# Mutating a minibinder against an archaeal nucleotidyl transferase domain protein

The target is an archaeal polymerase nucleotidyl transferase domain-containing protein, possibly just one domain of it, and the binder is a 68-residue minibinder.

Target sequence: MDRKKALIKDLSIFKNKINKKYSVDKMIFFGSRAKGKPKKDSDIDMVIVSKYFQGKKFRYRPLGMYTYWNLDYPVDFLCYTPEEFDKLKNQVTIVKEAVKEGIEI

Starting binder sequence: QNFIPIEPAKREAYERLLPRYGRYLGDDDMTREDIENFLPMLQIIEKTGVDYDETVRLINRAKARLAQ

Structure prediction before any mutation:
């Protein structure tokens, strides 16, 4: 199994682990690692969509999620409500980039 | 103290995250739930030994806020 396919499988396992708490609607793996052009030590970039984030400040949304992260890669979680995701995917945003170029897990 | 080994890239990520996390605990707008989500993450970092004194200081601040 190549490294990218192995990573996608591990991300699916991660999604299943967090789903009990976060009820994940959508998870998108994007950025340089998803495109196969990673810089040395680049993060895994992920968009996570869930109603769980409603009413929470954007910068605090990822904090509990890191406790589920066991992979040997640094990770960056961008956490949105479904309403935020639907709006931002249609604008010139990092969310639109993730939808266009990312891999839905 | 016997720290859990971590990969160099993950150690570097924790080193970048800790100053950000220090700023968050200084913010008045963290709710109790935000702090409860945050404390286990700090405890994971503590086990790795990354910036140990700062990590422990942040843990103690988070616990103090939860005790209020």
């Amino acid at each position: 199994m190549d490294r990218k396919k192995a990573l996608i499988k591990d991300l699916s396992i991660f999604k299943n682990k967090i789903n009990k708490k976060y009820s994940v609607d959508k998870m998108i793996f994007f950025g340089s690692r998803a495109k196969g052009k990673p810089k040395k030590d680049s993060d895994i970039d992920m968009v996570i969509v869930s109603k769980y984030f409603q009413g929470k400040k954007f910068r605090y949304r990822p904090l509990g999620m890191y406790t589920y992260w066991n992979l040997d890669y640094p990770v960056d979680f961008l956490c949105y409500t479904p309403e935020e995701f639907d709006k931002l995917k249609n604008q010139v945003t990092i969310v639109k980039e993730a939808v266009k170029e990312g891999i839905e897990i | 103290q016997n720290f859990i080994p971590i990969e160099p890239a993950k150690r570097e990520a924790y080193e970048r995250l800790l100053p950000r996390y220090g700023r968050y605990l200084g913010d008045d707008d963290m709710t109790r739930e935000d702090i409860e989500n945050f404390l286990p993450m700090l405890q994971i970092i503590e086990k790795t030994g990354v910036d140990y004194d700062e990590t422990v200081r942040l843990i103690n601040r988070a616990k103090a806020r939860l005790a209020q």

The site centres on a helical stretch of the target that exposes Tyr60, Leu63, Tyr66 and Thr67. It is flanked by the target's basic Lys21, Lys56, Lys57 and Arg59, and by a loop from Asn70 to Pro74, with acidic Asp41 and Asp43 nearby. The binder meets this surface with two helices and the loop between them. All structures and binding outcomes here are computed, and none is measured.

## Round 1: Lysine in place of Arg16

Arg16, in the binder's first helix, forms a salt bridge with target Asp43. For the lysine variant, predicted affinity stays about level with that of the starting design, which is retained.

Lys16 makes no lasting contact, and binder Ala13 leaves target Pro74. The bridge therefore seems to contribute little.

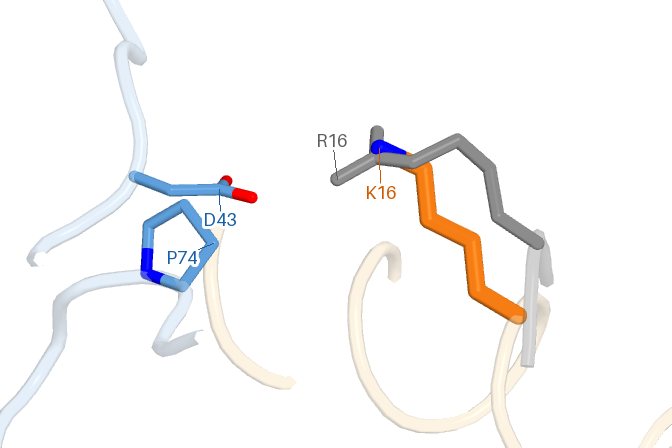
Lysine (orange) in place of binder Arg16 (gray), with target Asp43 and Pro74 in blue. In every panel, a dashed line is a polar contact in that particular model; the discussion ignores those that don't recur across predictions.

## Round 2: Glycine in place of Ala9 and glutamine in place of Ala13

In the binder's first helix, Ala9 has no regular partner and Ala13 rests against target Pro74. With both mutations, computed binding is greatly improved, and this becomes the best design so far.

The Gly9 backbone hydrogen-bonds to target Asp72. Gln13 lies against target Tyr66 and Pro74 and hydrogen-bonds to the Val75 backbone. Glycine may allow a closer approach while glutamine reaches groups that alanine cannot, but their shares cannot be separated.

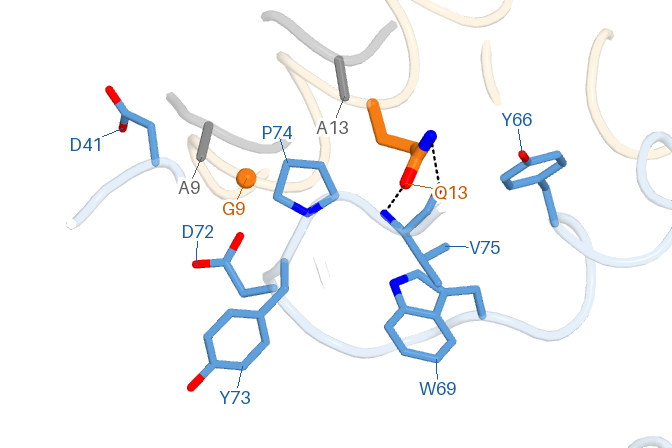
Glycine and glutamine in place of binder Ala9 and Ala13, with target residues including Tyr66, Asp72, Pro74 and Val75.

## Round 3: Alanine in place of Glu33

Glu33, in the binder's second helix, hydrogen-bonds to target Tyr52 and forms a salt bridge with target Lys56. The alanine variant is predicted to engage the target less strongly than the best design so far, and is set aside.

Ala33 holds neither partner. Removing a negative charge beside the target's basic patch is a plausible cause.

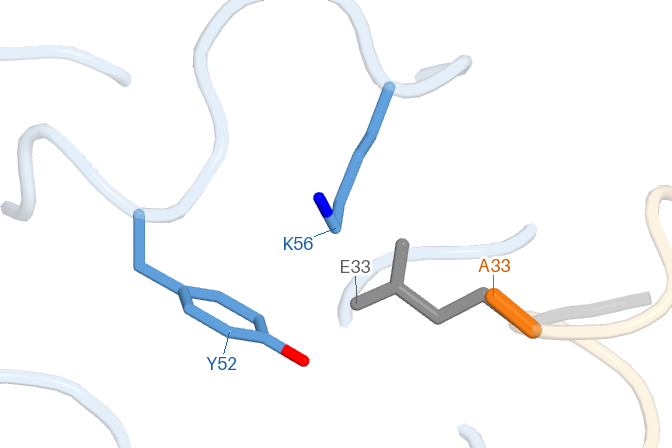
Alanine in place of binder Glu33, with target Tyr52 and Lys56.

## Round 4: Glutamine in place of Asp29

Asp29, in the binder's loop, forms salt bridges with target Lys57 and Arg59 and a hydrogen bond with Tyr60. If the binder acquires glutamine here, the complex is expected to be less stable, so Asp29 stays.

Gln29 touches and hydrogen-bonds to Lys57 alone. The longer, neutral amide apparently cannot replace a carboxylate that ties these target residues together.

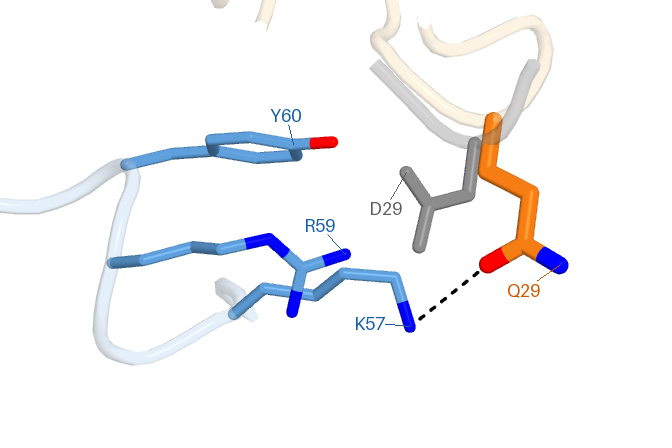
Glutamine in place of binder Asp29, with target Lys57, Arg59 and Tyr60.

## Round 5: Alanine in place of Asp29

Besides making polar bonds, binder Asp29 nestles against target Lys57 and Tyr60. Relative to the best design so far, alanine makes the modelled interaction weaker and is not kept.

Ala29 only grazes Lys57. Since both a long and a short neutral residue fall behind, the charge probably matters.

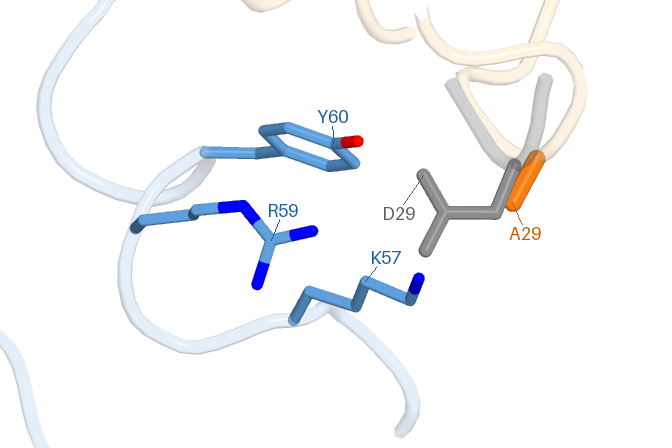
Alanine in place of binder Asp29, with target Lys57, Arg59 and Tyr60.

## Round 6: Histidine in place of Tyr24

Tyr24, in the binder's first helix, lies against target Arg59, Tyr60 and Leu63. For the histidine variant, predicted affinity rises, and the mutation is carried forward.

His24 touches the same residues, while binder Arg20 now reaches target Leu63 and binder Asp27 leans on target Tyr60. The smaller ring may let its neighbours settle, although its own contacts do not explain the gain.

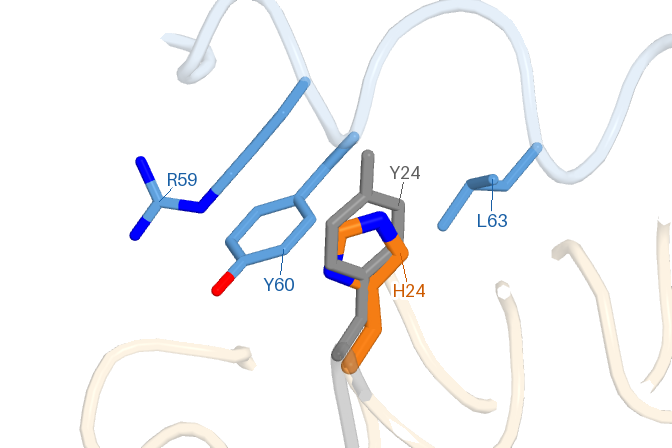
Histidine in place of binder Tyr24, with target Arg59, Tyr60 and Leu63.

## Round 7: Histidine in place of Arg20

From the first helix, binder Arg20 touches target Leu63 and hydrogen-bonds to target Tyr66. With histidine, computed binding is greatly weakened, so the mutation is dropped.

His20 has no persistent contact with the target. A short, rigid ring may fit poorly where a flexible chain lay, though the lost contacts need not account for so large a fall.

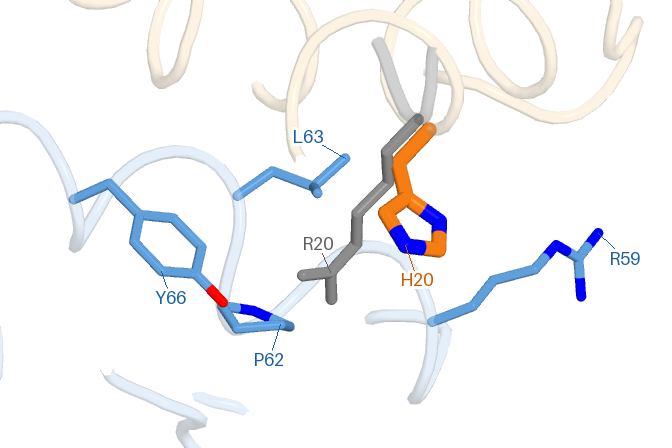
Histidine in place of binder Arg20, with target Arg59, Pro62, Leu63 and Tyr66.

## Round 8: Tryptophan in place of Tyr21

Binder Tyr21, next along the helix, sits on target Leu63 and hydrogen-bonds to its backbone. The tryptophan variant is predicted to engage the target far less strongly than the best design so far, and Tyr21 stays.

Trp21 touches target Leu63 and Tyr66 but lacks the hydrogen bond. Binder Lys10, Glu12 and Arg20 also lose contacts, suggesting that the bulkier ring displaces the helix.

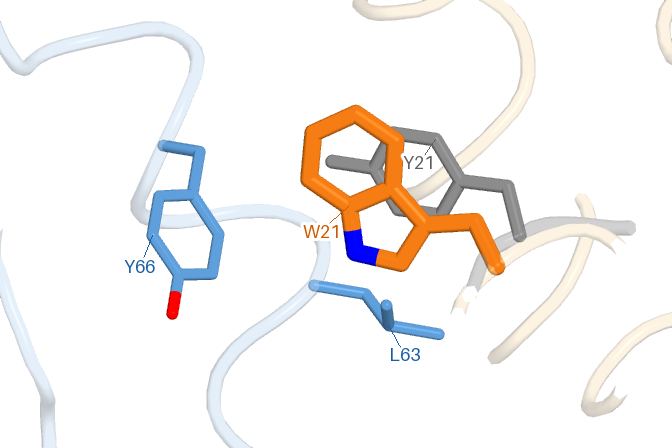
Tryptophan in place of binder Tyr21, with target Leu63 and Tyr66.

## Round 9: Arginine in place of Glu12

Glu12, in the binder's first helix, touches target Pro74 and lies near the like charge of target Asp43. With arginine here, the complex is expected to be more stable, and this becomes the best design so far.

Arg12 keeps the Pro74 contact and forms a salt bridge with target Asp41, probably turning repulsion into attraction. Other contacts shift too: binder Arg20 trades target Leu63 and Tyr66 for a bridge to target Asp76.

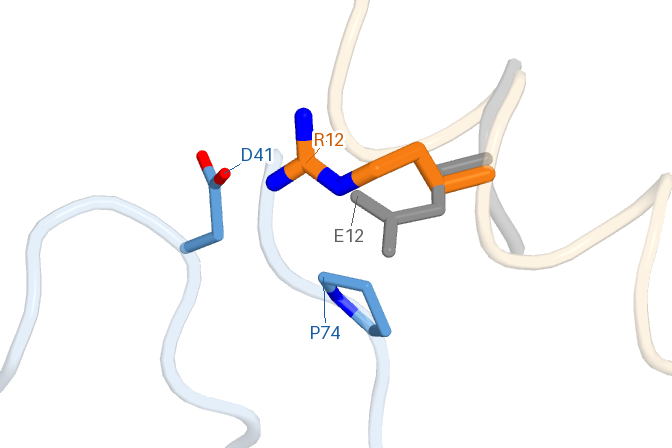
Arginine in place of binder Glu12, with target Asp41 and Pro74.

## Round 10: Methionine, tyrosine, isoleucine and alanine in place of Arg20, His24, Phe38 and Pro40

Binder Arg20 pairs with target Asp76, and binder His24 touches target Arg59 and Tyr60. In the binder's second helix, Phe38 meets target Leu63 and Pro40 skims target Thr67. Together, the four mutations make the predicted interaction stronger, and all are kept.

The restored Tyr24 covers target Arg59, Tyr60 and Leu63 and hydrogen-bonds to the Arg59 backbone. Ile38 still meets Leu63, while Met20 and Ala40 only brush the target. Binder Asp27 gains a salt bridge to Arg59 and a hydrogen bond to Tyr60. Better seating here may explain the gain, but no single mutation can take the credit.

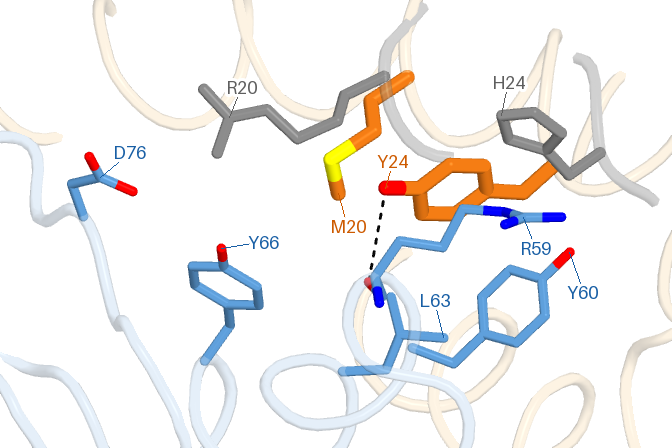
Methionine and tyrosine in place of binder Arg20 and His24, with target Arg59, Tyr60, Leu63, Tyr66 and Asp76.

## Round 11: Aspartate in place of Gln13

Binder Gln13 lies against target Tyr66 and Pro74 and bonds to the Val75 backbone. For the aspartate variant, predicted affinity falls, so glutamine remains.

Asp13 keeps the Pro74 contact and the hydrogen bond but loses Tyr66. It is probably too short, and its charge may be unwelcome on this acidic side of the site.

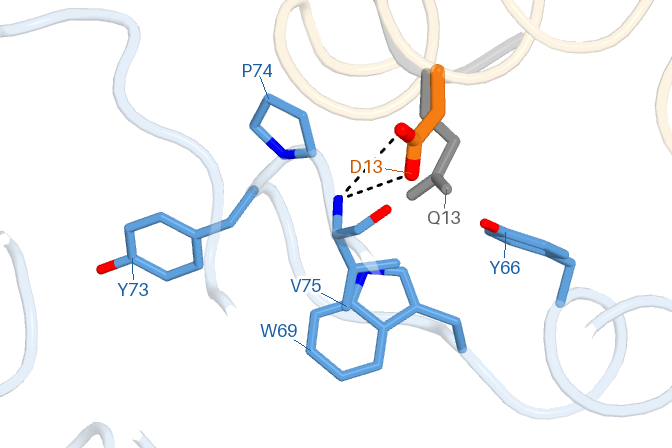
Aspartate in place of binder Gln13, with target residues including Tyr66, Pro74 and Val75.

## Round 12: Alanine in place of Gly9 and aspartate in place of Asn37

Binder Gly9 bonds through its backbone to target Asp72, and Asn37, in the binder's second helix, touches target Leu63 and Gly64. With this pair, computed binding is weakened, and neither is kept.

Asp37 adds a salt bridge to target Lys21. Ala9 touches target Asp72 and Tyr73, but binder positions 9 and 10 both lose their backbone bonds to Asp72. The added methyl may hold the helix off the target's loop, though Asp37 could also carry a cost.

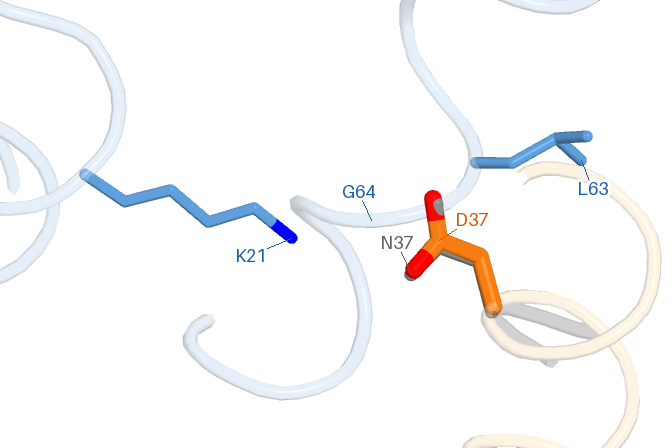
Aspartate in place of binder Asn37, with target Lys21, Leu63 and Gly64.

## Round 13: Lysine in place of Asp34

Asp34, in the binder's second helix, rests on target Tyr60 and Leu63. The lysine variant is predicted to engage the target less strongly than the best design so far, and is discarded.

Lys34 keeps both contacts, but binder Asp29 loses its packing against target Lys57 and its bridge to Arg59. A positive charge near this basic patch may unsettle the binder's loop.

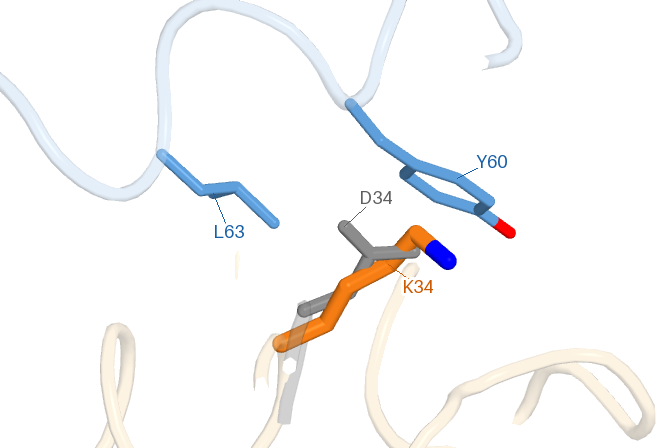
Lysine in place of binder Asp34, with target Tyr60 and Leu63.

## Round 14: Valine in place of Lys10

Lys10, in the binder's first helix, lies along target Asn70 and Leu71 and hydrogen-bonds to Asn70 and, through its backbone, Asp72. With valine, the complex is expected to be about as stable as before, and Lys10 stays.

Val10 hardly reaches the target's loop, and binder Gln13 loses its bond to target Val75. These contacts seem to add little net stability, perhaps because water can replace the hydrogen bonds.

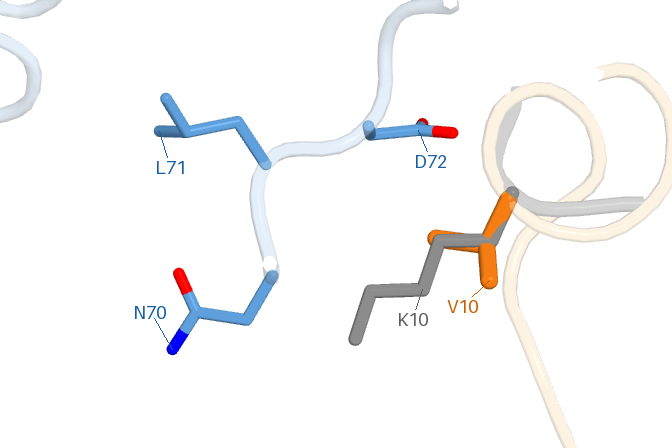
Valine in place of binder Lys10, with target Asn70, Leu71 and Asp72.

## Round 15: Valine in place of Met30 and glycine in place of Asp34

Met30, in the binder's loop, touches target Tyr60, and binder Asp34 touches target Tyr60 and Leu63. The pair makes the modelled interaction neither clearly stronger nor weaker, and is not adopted.

Val30 still meets Tyr60, whereas Gly34 only grazes Leu63. Unless valine compensates, the Asp34 side chain looks dispensable, which suggests that lysine's penalty comes from what it adds.

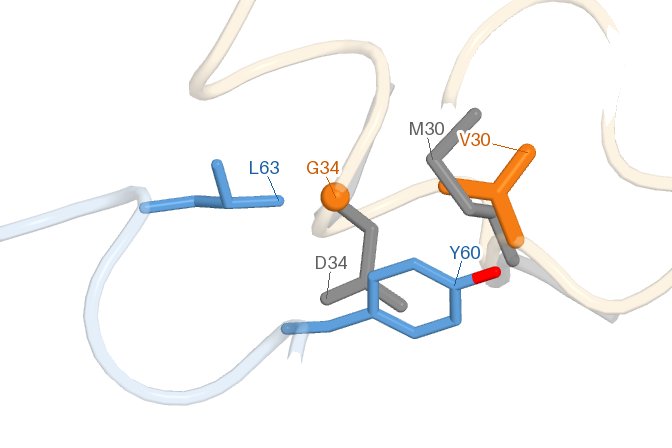
Valine and glycine in place of binder Met30 and Asp34, with target Tyr60 and Leu63.

## Round 16: Arginine in place of Lys10

Binder Lys10 again starts in contact with target Asn70, Leu71 and Asp72. For the arginine variant, predicted affinity stays roughly level, so lysine is retained.

Arg10 preserves the packing and the backbone bond to Asp72, but not the hydrogen bonds to Asn70. As with valine, those bonds appear optional.

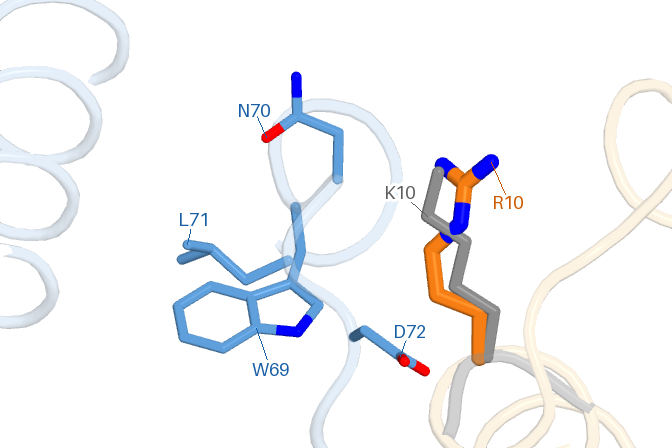
Arginine in place of binder Lys10, with target Trp69, Asn70, Leu71 and Asp72.

## Round 17: Arginine, phenylalanine, histidine and proline in place of Lys10, Gln13, Tyr24 and Asn37

Binder Lys10, Gln13 and Tyr24 hydrogen-bond to the target backbone at Asn70, Val75 and Arg59 respectively, and binder Asn37 touches target Leu63 and Gly64. With all four mutations, computed binding is weakened, and none is carried forward.

Arg10 gains a salt bridge to target Asp72, and Phe13 spreads over target Tyr66, Trp69, Pro74 and Val75. However, the hydrogen bonds from binder positions 9, 13 and 24 disappear. Pro37 keeps the old contacts but may strain its helix. Any of these could contribute.

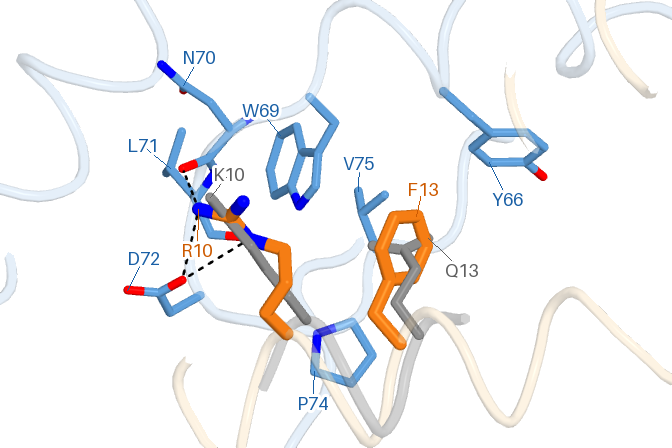
Arginine and phenylalanine in place of binder Lys10 and Gln13, with target residues including Tyr66, Trp69, Asp72 and Pro74.

## Round 18: Leucine in place of Arg16 and aspartate in place of Glu33

Binder Arg16 pairs with target Asp43, while binder Glu33 bridges target Lys21 and Lys56 and hydrogen-bonds to Tyr52. The variant is predicted to engage the target about as strongly as the best design so far, which stands.

Leu16 only brushes target Pro74, and Asp33 has no settled partner. Unlike alanine, aspartate may preserve a longer-range attraction to the basic patch, though the paired mutation leaves this uncertain.

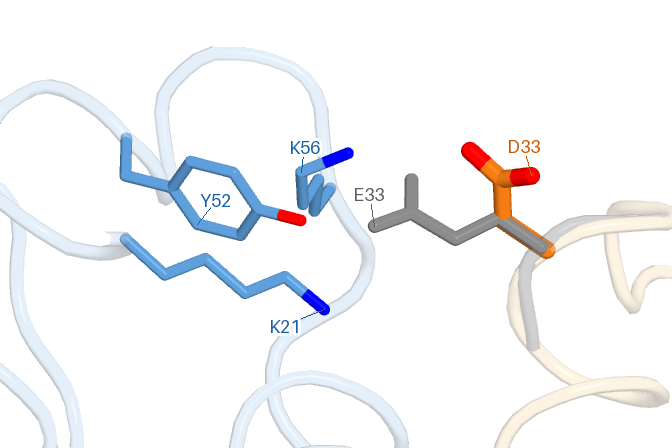
Aspartate in place of binder Glu33, with target Lys21, Tyr52 and Lys56.

## The final design

The best design overall comes from round 10 and is predicted to bind far better than the start, with a confidently modelled interface. It differs from the starting binder at Gly9, Arg12, Gln13, Met20, Ile38 and Ala40.

Final binder sequence: QNFIPIEPGKRRQYERLLPMYGRYLGDDDMTREDIENILAMLQIIEKTGVDYDETVRLINRAKARLAQ

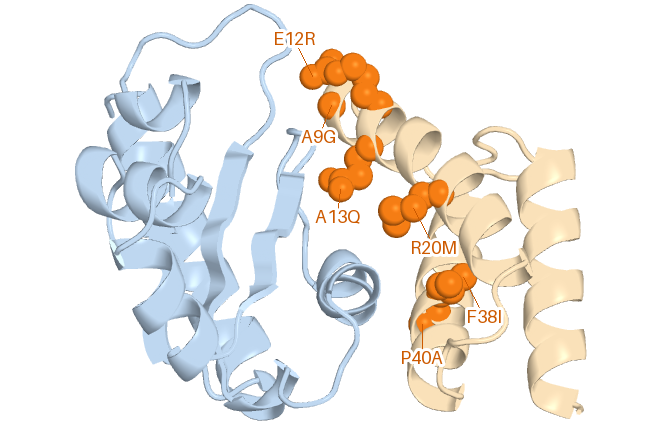
The final complex, with the target pale blue, the binder pale orange and side chains that differ from the start as orange spheres.

## What this target wants from a binder

Facing the target's basic patch, the predictions favor aspartate at binder position 29 and an acidic residue at 33. On the acidic side they favor arginine at 12, along with glycine at 9 and glutamine at 13, a pair that fits against the target from Asp72 to Val75.

Over target Tyr60 and Leu63, they favor tyrosine at binder position 21 and a ring at 24, histidine or tyrosine depending on the surrounding residues. Long, flexible arginine and methionine are both accommodated at 20. Binder positions 10, 16 and 30 tolerate the replacements tried.

The predictions argue against neutral residues at 29, alanine at 33, lysine at 34 and aspartate at 13, and most strongly against histidine at 20 and tryptophan at 21.